Target, tubulin-specific chaperone A from Harpellales (possibly a single domain): MKKSAYCKASVLHSPQRSENMSSLRALKIKTGSLSRLIKDKTVYLNEAEEVKEKISKLIEAKADEWDIKKQREILEETLGMLPGCDKRIAIARQDLENLVGTSELEQAKSLLENTAL

Starting binder, a 125-residue nanobody: QVQLVESGGGSVQAGGSLRLSCAASGSTDDIYNFGWFRQAPGKEREGVAALRVINGRTYYADSVKGRFTVSLDNAKNTVYLQMNSLKPEDTALYYCAAGIDPSRGLLDESTYDYWGQGTQVTVSA

The site was helical and largely acidic, comprising target R36, K39, D40, T42, V43, Y44, N46, E47, E49, E50, E53, E77, T78 and M81. Residues are numbered sequentially along each chain, not by an antibody scheme. All structures and binding effects were computed by a prediction model, not measured. Each design introduced substitutions into the template, the best binder up to that point, and was compared with it.

## Design 1: S103K

Binder S103, in CDR3, only grazed target N46. According to the structural model, S103K increased binding, and it entered the template. K103 likewise only grazed N46, so direct contacts did not explain the gain. Added positive charge may have suited the acidic surface.

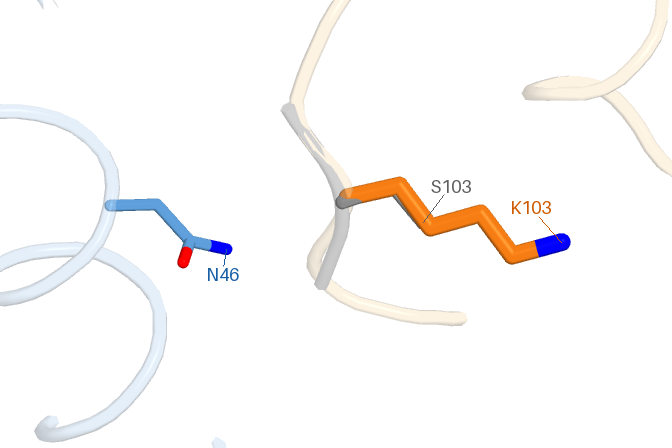
S103K near target N46, with the old side chain in gray, the new one in orange and target residues in blue. Dashes in these pictures mark polar contacts in a single prediction; the text follows the consensus of the predictions, so the two can differ.

## Design 2: N55R

Binder N55, in CDR2, hydrogen-bonded to target E47. N55R was flagged for a large predicted affinity gain and was carried forward. R55 formed a salt bridge with E47, packed against target Y44 and hydrogen-bonded to target T78, while binder R57 lost its own bridge to E47. Arginine's charge and reach probably both helped.

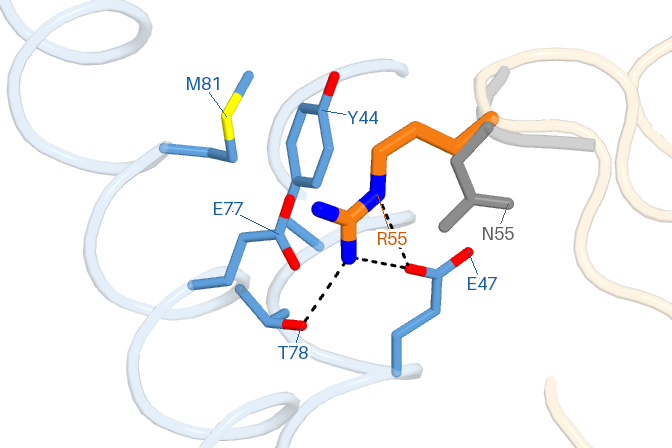
N55R with target Y44, E47, E77, T78 and M81.

## Design 3: R55G+R104S

Binder R55 engaged target Y44, E47 and T78, while R104, in CDR3, packed against target N46 and E50 and paired with E53. Predicted affinity for R55G+R104S was far lower than the template's. Both small residues barely reached the target, the pose shifted, and binder Y32 lost its hydrogen bond to target D40. Removing both charges may have loosened the fit, but their shares were not separated.

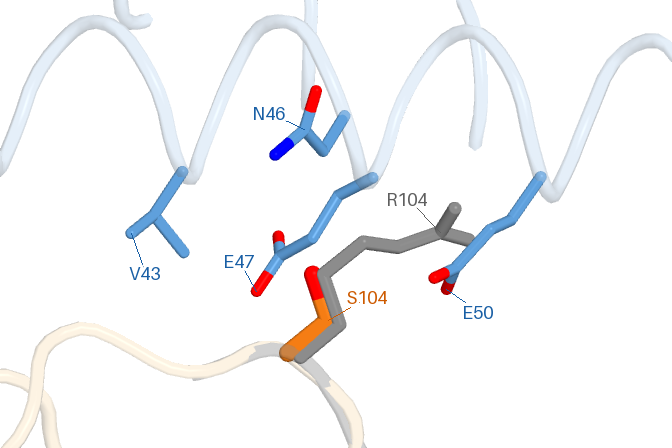
R104S with target V43, N46, E47 and E50, the old binder overlaid on the new pose.

## Design 4: R52L

Binder R52, in CDR2, formed salt bridges with target E47 and E50. In the model, R52L sharply decreased binding. Leucine packed against target V43 and E47, but the bridges disappeared, as did the bond from binder R55 to target T78. Nonpolar contact apparently could not replace charge pairing.

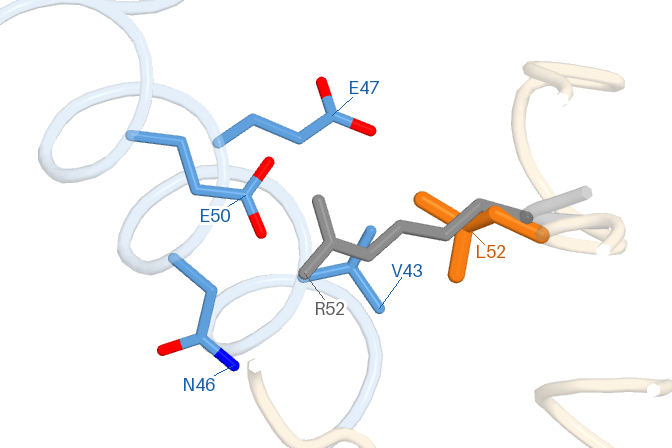
R52L with target V43, N46, E47 and E50.

## Design 5: I54L+Y59F

In CDR2, binder I54 rested on target D40, V43 and Y44, and Y59 hydrogen-bonded to target E50. I54L+Y59F brought a predicted affinity gain, and both substitutions joined the template. L54 kept the same partners, F59 scarcely met E50, and binder R52 gained packing against V43. A better nonpolar fit was plausible, but neither substitution could be credited alone.

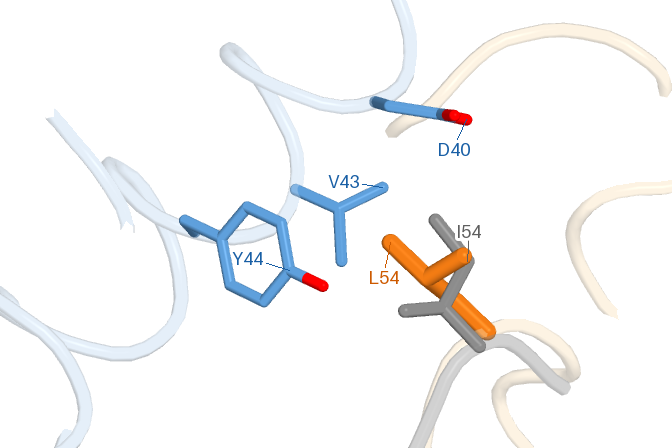
I54L with target D40, V43 and Y44.

## Design 6: R55G

Binder R55 lay against target Y44 and T78, hydrogen-bonding to the latter and pairing with E47. With R55G alone, computed affinity was lower than the template's. Glycine made no stable target contact, which supported a direct contribution from the arginine side chain.

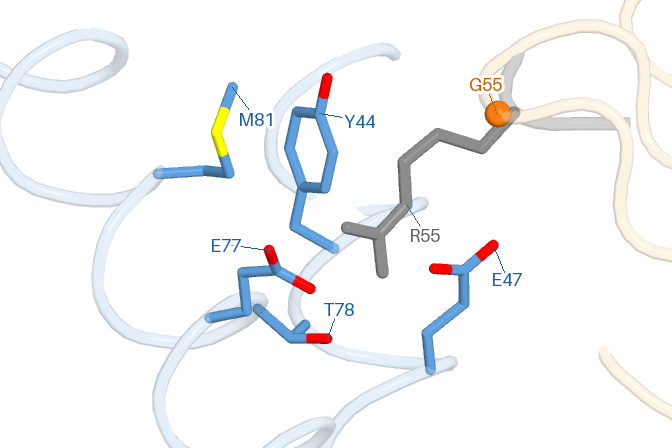
R55G with target Y44, E47, E77, T78 and M81.

## Design 7: R57P

Binder R57, in CDR2, packed against target E47 and formed a salt bridge with E50. The model indicated that R57P greatly decreased binding. Proline only brushed E47, and binder R52 lost its bridge to that residue. Lost charge, a constrained backbone or both could have been responsible.

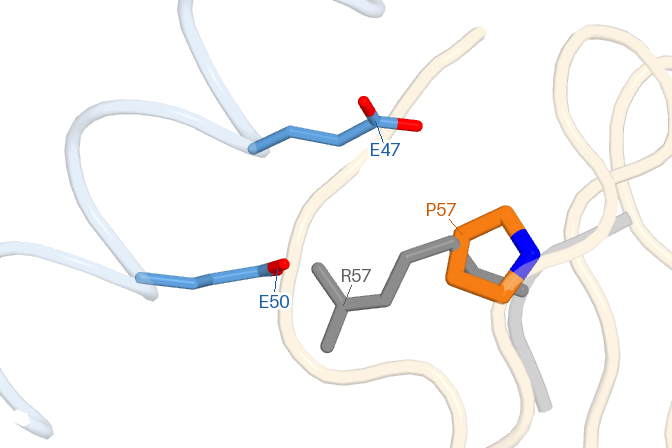
R57P with target E47 and E50.

## Design 8: R104Q

Binder R104 packed against target N46 and formed salt bridges with E50 and E53. R104Q was predicted to make little difference to affinity and was not adopted. Glutamine hydrogen-bonded to the N46 backbone and packed against N46 and E50. These contacts may have offset the lost bridges, suggesting that a long polar side chain sufficed.

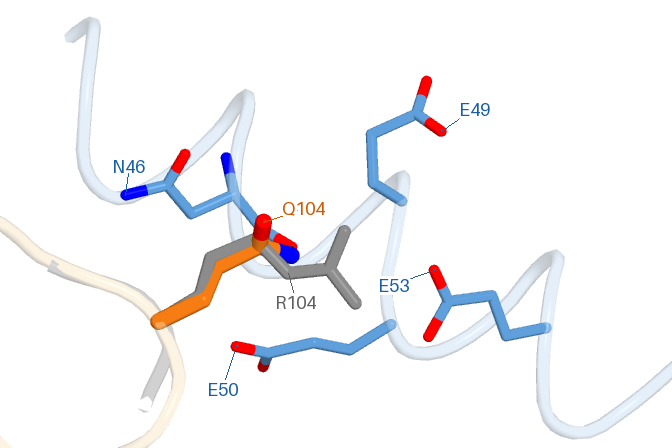
R104Q with target N46, E49, E50 and E53.

## Design 9: D29E+L54R

Binder D29, in CDR1, hydrogen-bonded through its backbone to target R36, and L54 covered target D40, V43 and Y44. For D29E+L54R, predicted affinity fell far below the template's. The model could not place the binder reliably, so contacts offered no explanation. Arginine may have been ill suited to the partly nonpolar patch, but D29E could not be ruled out.

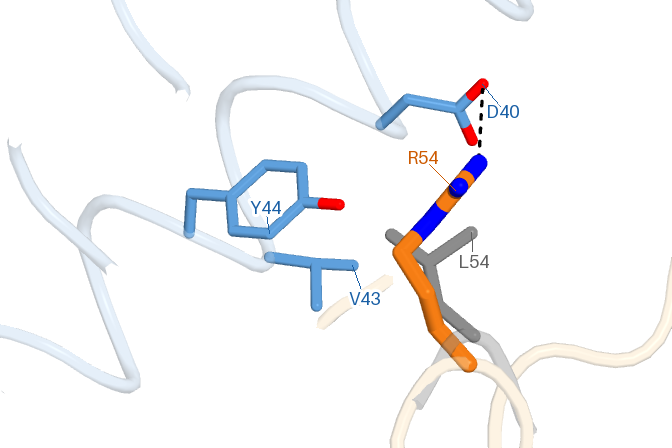
L54R with target D40, V43 and Y44.

## Design 10: R55N+F59Y

Binder R55 contacted target Y44, E47 and T78, whereas F59 barely reached E50. According to the model, R55N+F59Y, which restored both starting residues, decreased binding. N55 kept only a hydrogen bond to E47, and Y59 regained one to E50. Designs 2 and 6 pointed to the missing arginine as a likely cause, although F59Y was not isolated.

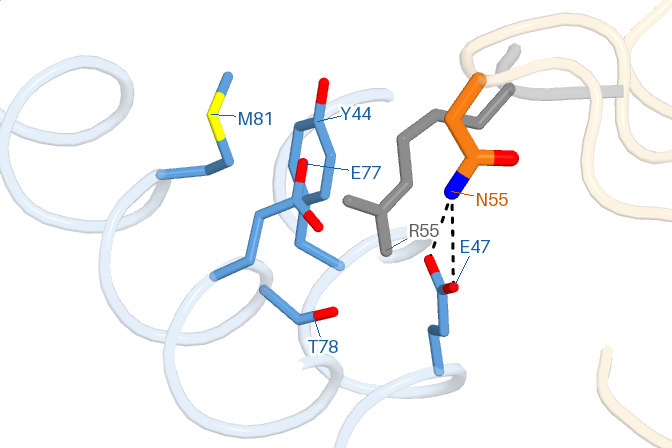
R55N with target Y44, E47, E77, T78 and M81.

## Design 11: L54Y+R55L

Binder L54 sat on target D40, V43 and Y44, beside R55 with its polar links to target E47 and T78. L54Y+R55L was flagged for a large predicted affinity loss. Y54 retained leucine's partners, and L55 packed against V43, Y44 and E47 without those links. Their loss probably mattered, and tyrosine's bulk may have added to the cost.

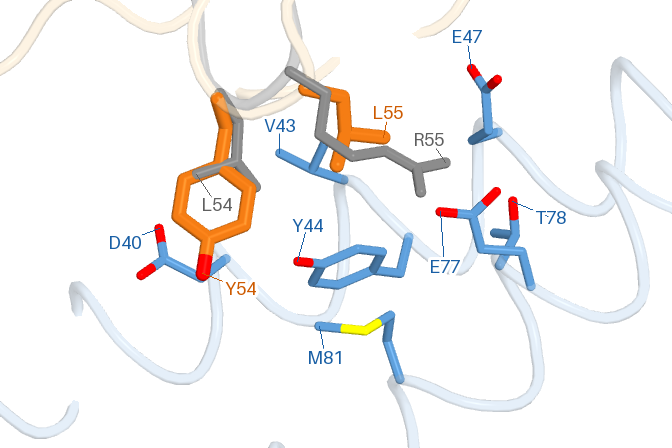
L54Y+R55L with target D40, V43, Y44, E47, E77, T78 and M81.

## Design 12: I100T

Binder I100, in CDR3, made a backbone hydrogen bond to target K39. Computed affinity for I100T was similar to that of the template, which was retained. Threonine kept the bond, as expected for a contact that did not use the side chain.

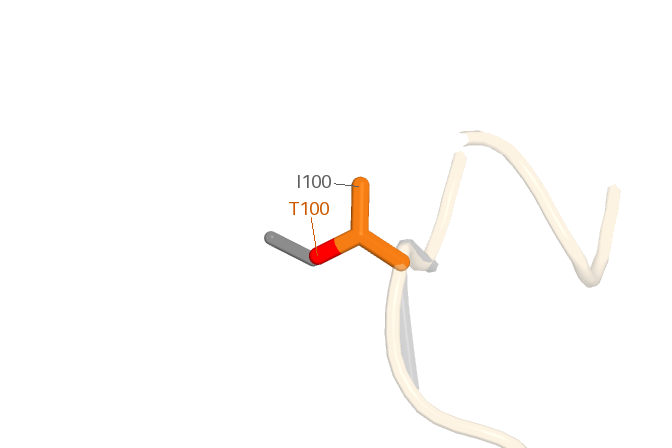
I100T, with no target residue close enough to be drawn.

## Design 13: D29S

Binder D29 met target R36 through a backbone hydrogen bond. In the model, D29S left binding essentially unaffected, and the template stood. Serine preserved the bond, suggesting that the aspartate's charge contributed little.

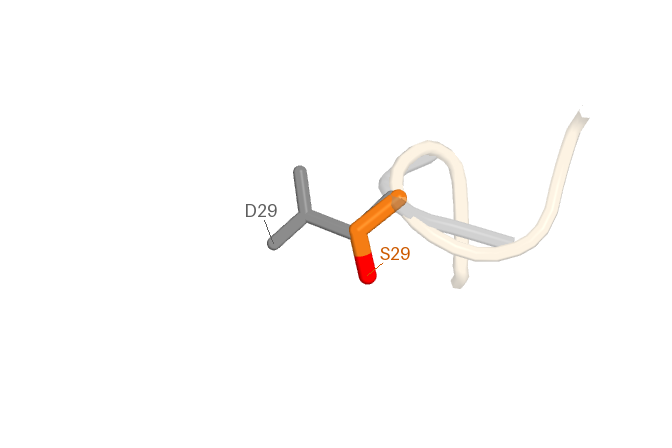
D29S, with no target residue near enough to be drawn.

## Design 14: R52M

Binder R52 packed against target V43 and E47 and paired with E47 and E50. R52M carried a predicted affinity loss. Methionine contacted only V43, and binder R55 again lost its bond to target T78. A long, flexible side chain without charge appeared insufficient.

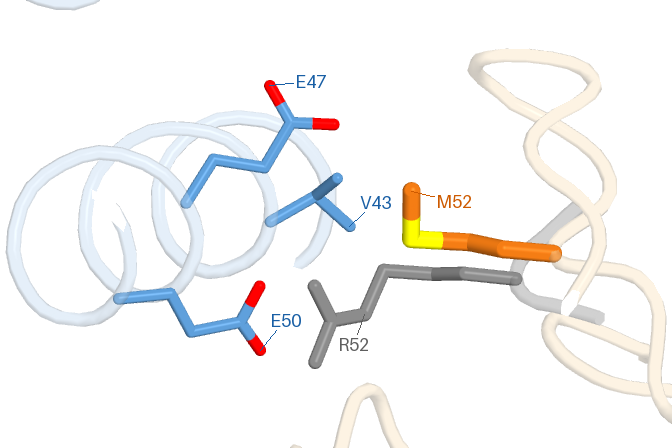
R52M with target V43, E47 and E50.

## Design 15: R52Y

Binder R52, the bridge between target E47 and E50, was next replaced with tyrosine. Predicted affinity for R52Y was far lower than the template's. Y52 packed against target V43, E47 and E50 and hydrogen-bonded to E50. As with leucine and methionine, neutral contacts seemed unable to make up for the salt bridges.

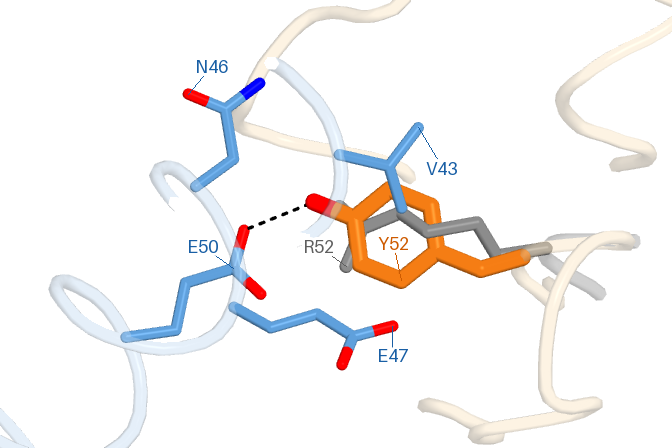
R52Y with target V43, N46, E47 and E50.

## Design 16: Y32R+R57A

Binder Y32, in CDR1, hydrogen-bonded to target R36 and D40 and packed against R36, K39 and V43; R57 engaged target E47 and E50. The model predicted that Y32R+R57A greatly decreased binding. It found no dependable pose, leaving the cause unresolved. Arginine may have been repelled by R36 and K39, while alanine could not pair with E50.

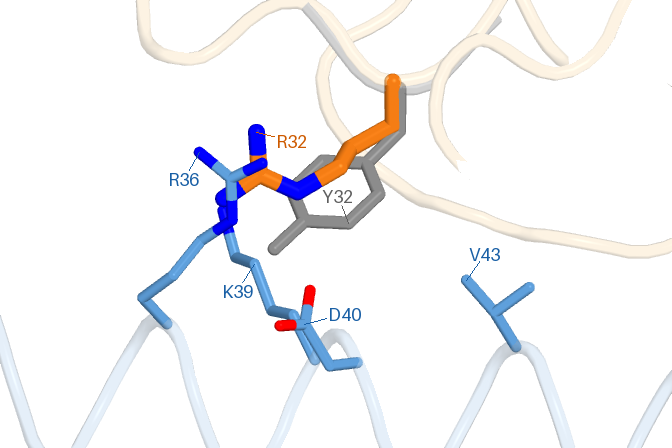
Y32R with target R36, K39, D40 and V43, the variant overlaid on the template's pose.

## Final design and target preferences

The best binder was design 5, carrying I54L+N55R+Y59F+S103K: QVQLVESGGGSVQAGGSLRLSCAASGSTDDIYNFGWFRQAPGKEREGVAALRVLRGRTFYADSVKGRFTVSLDNAKNTVYLQMNSLKPEDTALYYCAAGIDPKRGLLDESTYDYWGQGTQVTVSA

Its interface was modelled with confidence, and its predicted binding was far stronger than that of the starting nanobody.

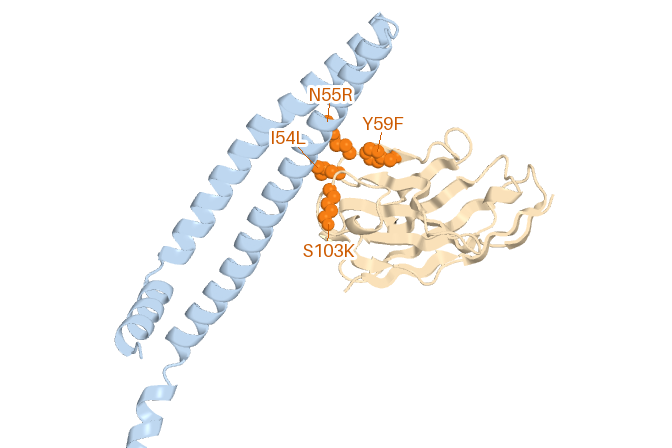
The final complex, with the target in pale blue, the binder in pale orange and side chains differing from the start as orange spheres.

The predictions favored CDR2 arginines facing the target's glutamates: R52 on E47 and E50, R55 on E47 with reach to Y44 and T78, and, less conclusively, R57 on E50. At binder position 54, a medium aliphatic side chain suited target V43 and Y44. Lysine was preferred to serine at 103, and F59 was kept without proof of its own benefit.

Binder Y32, D101 and P102 covered the region from target R36 to V43, with D101 pairing with K39, although none was tested alone. Positions 29 and 100 bonded through the backbone and tolerated serine and threonine, respectively, while 104 accepted glutamine.

The predictions argued against uncharged residues at 52 or 55 and proline at 57. Arginine or tyrosine at 54, and arginine at 32, were also suspect, though seen only in paired substitutions. Positive charge appeared most useful where it faced the acidic patch around target E47 and E50.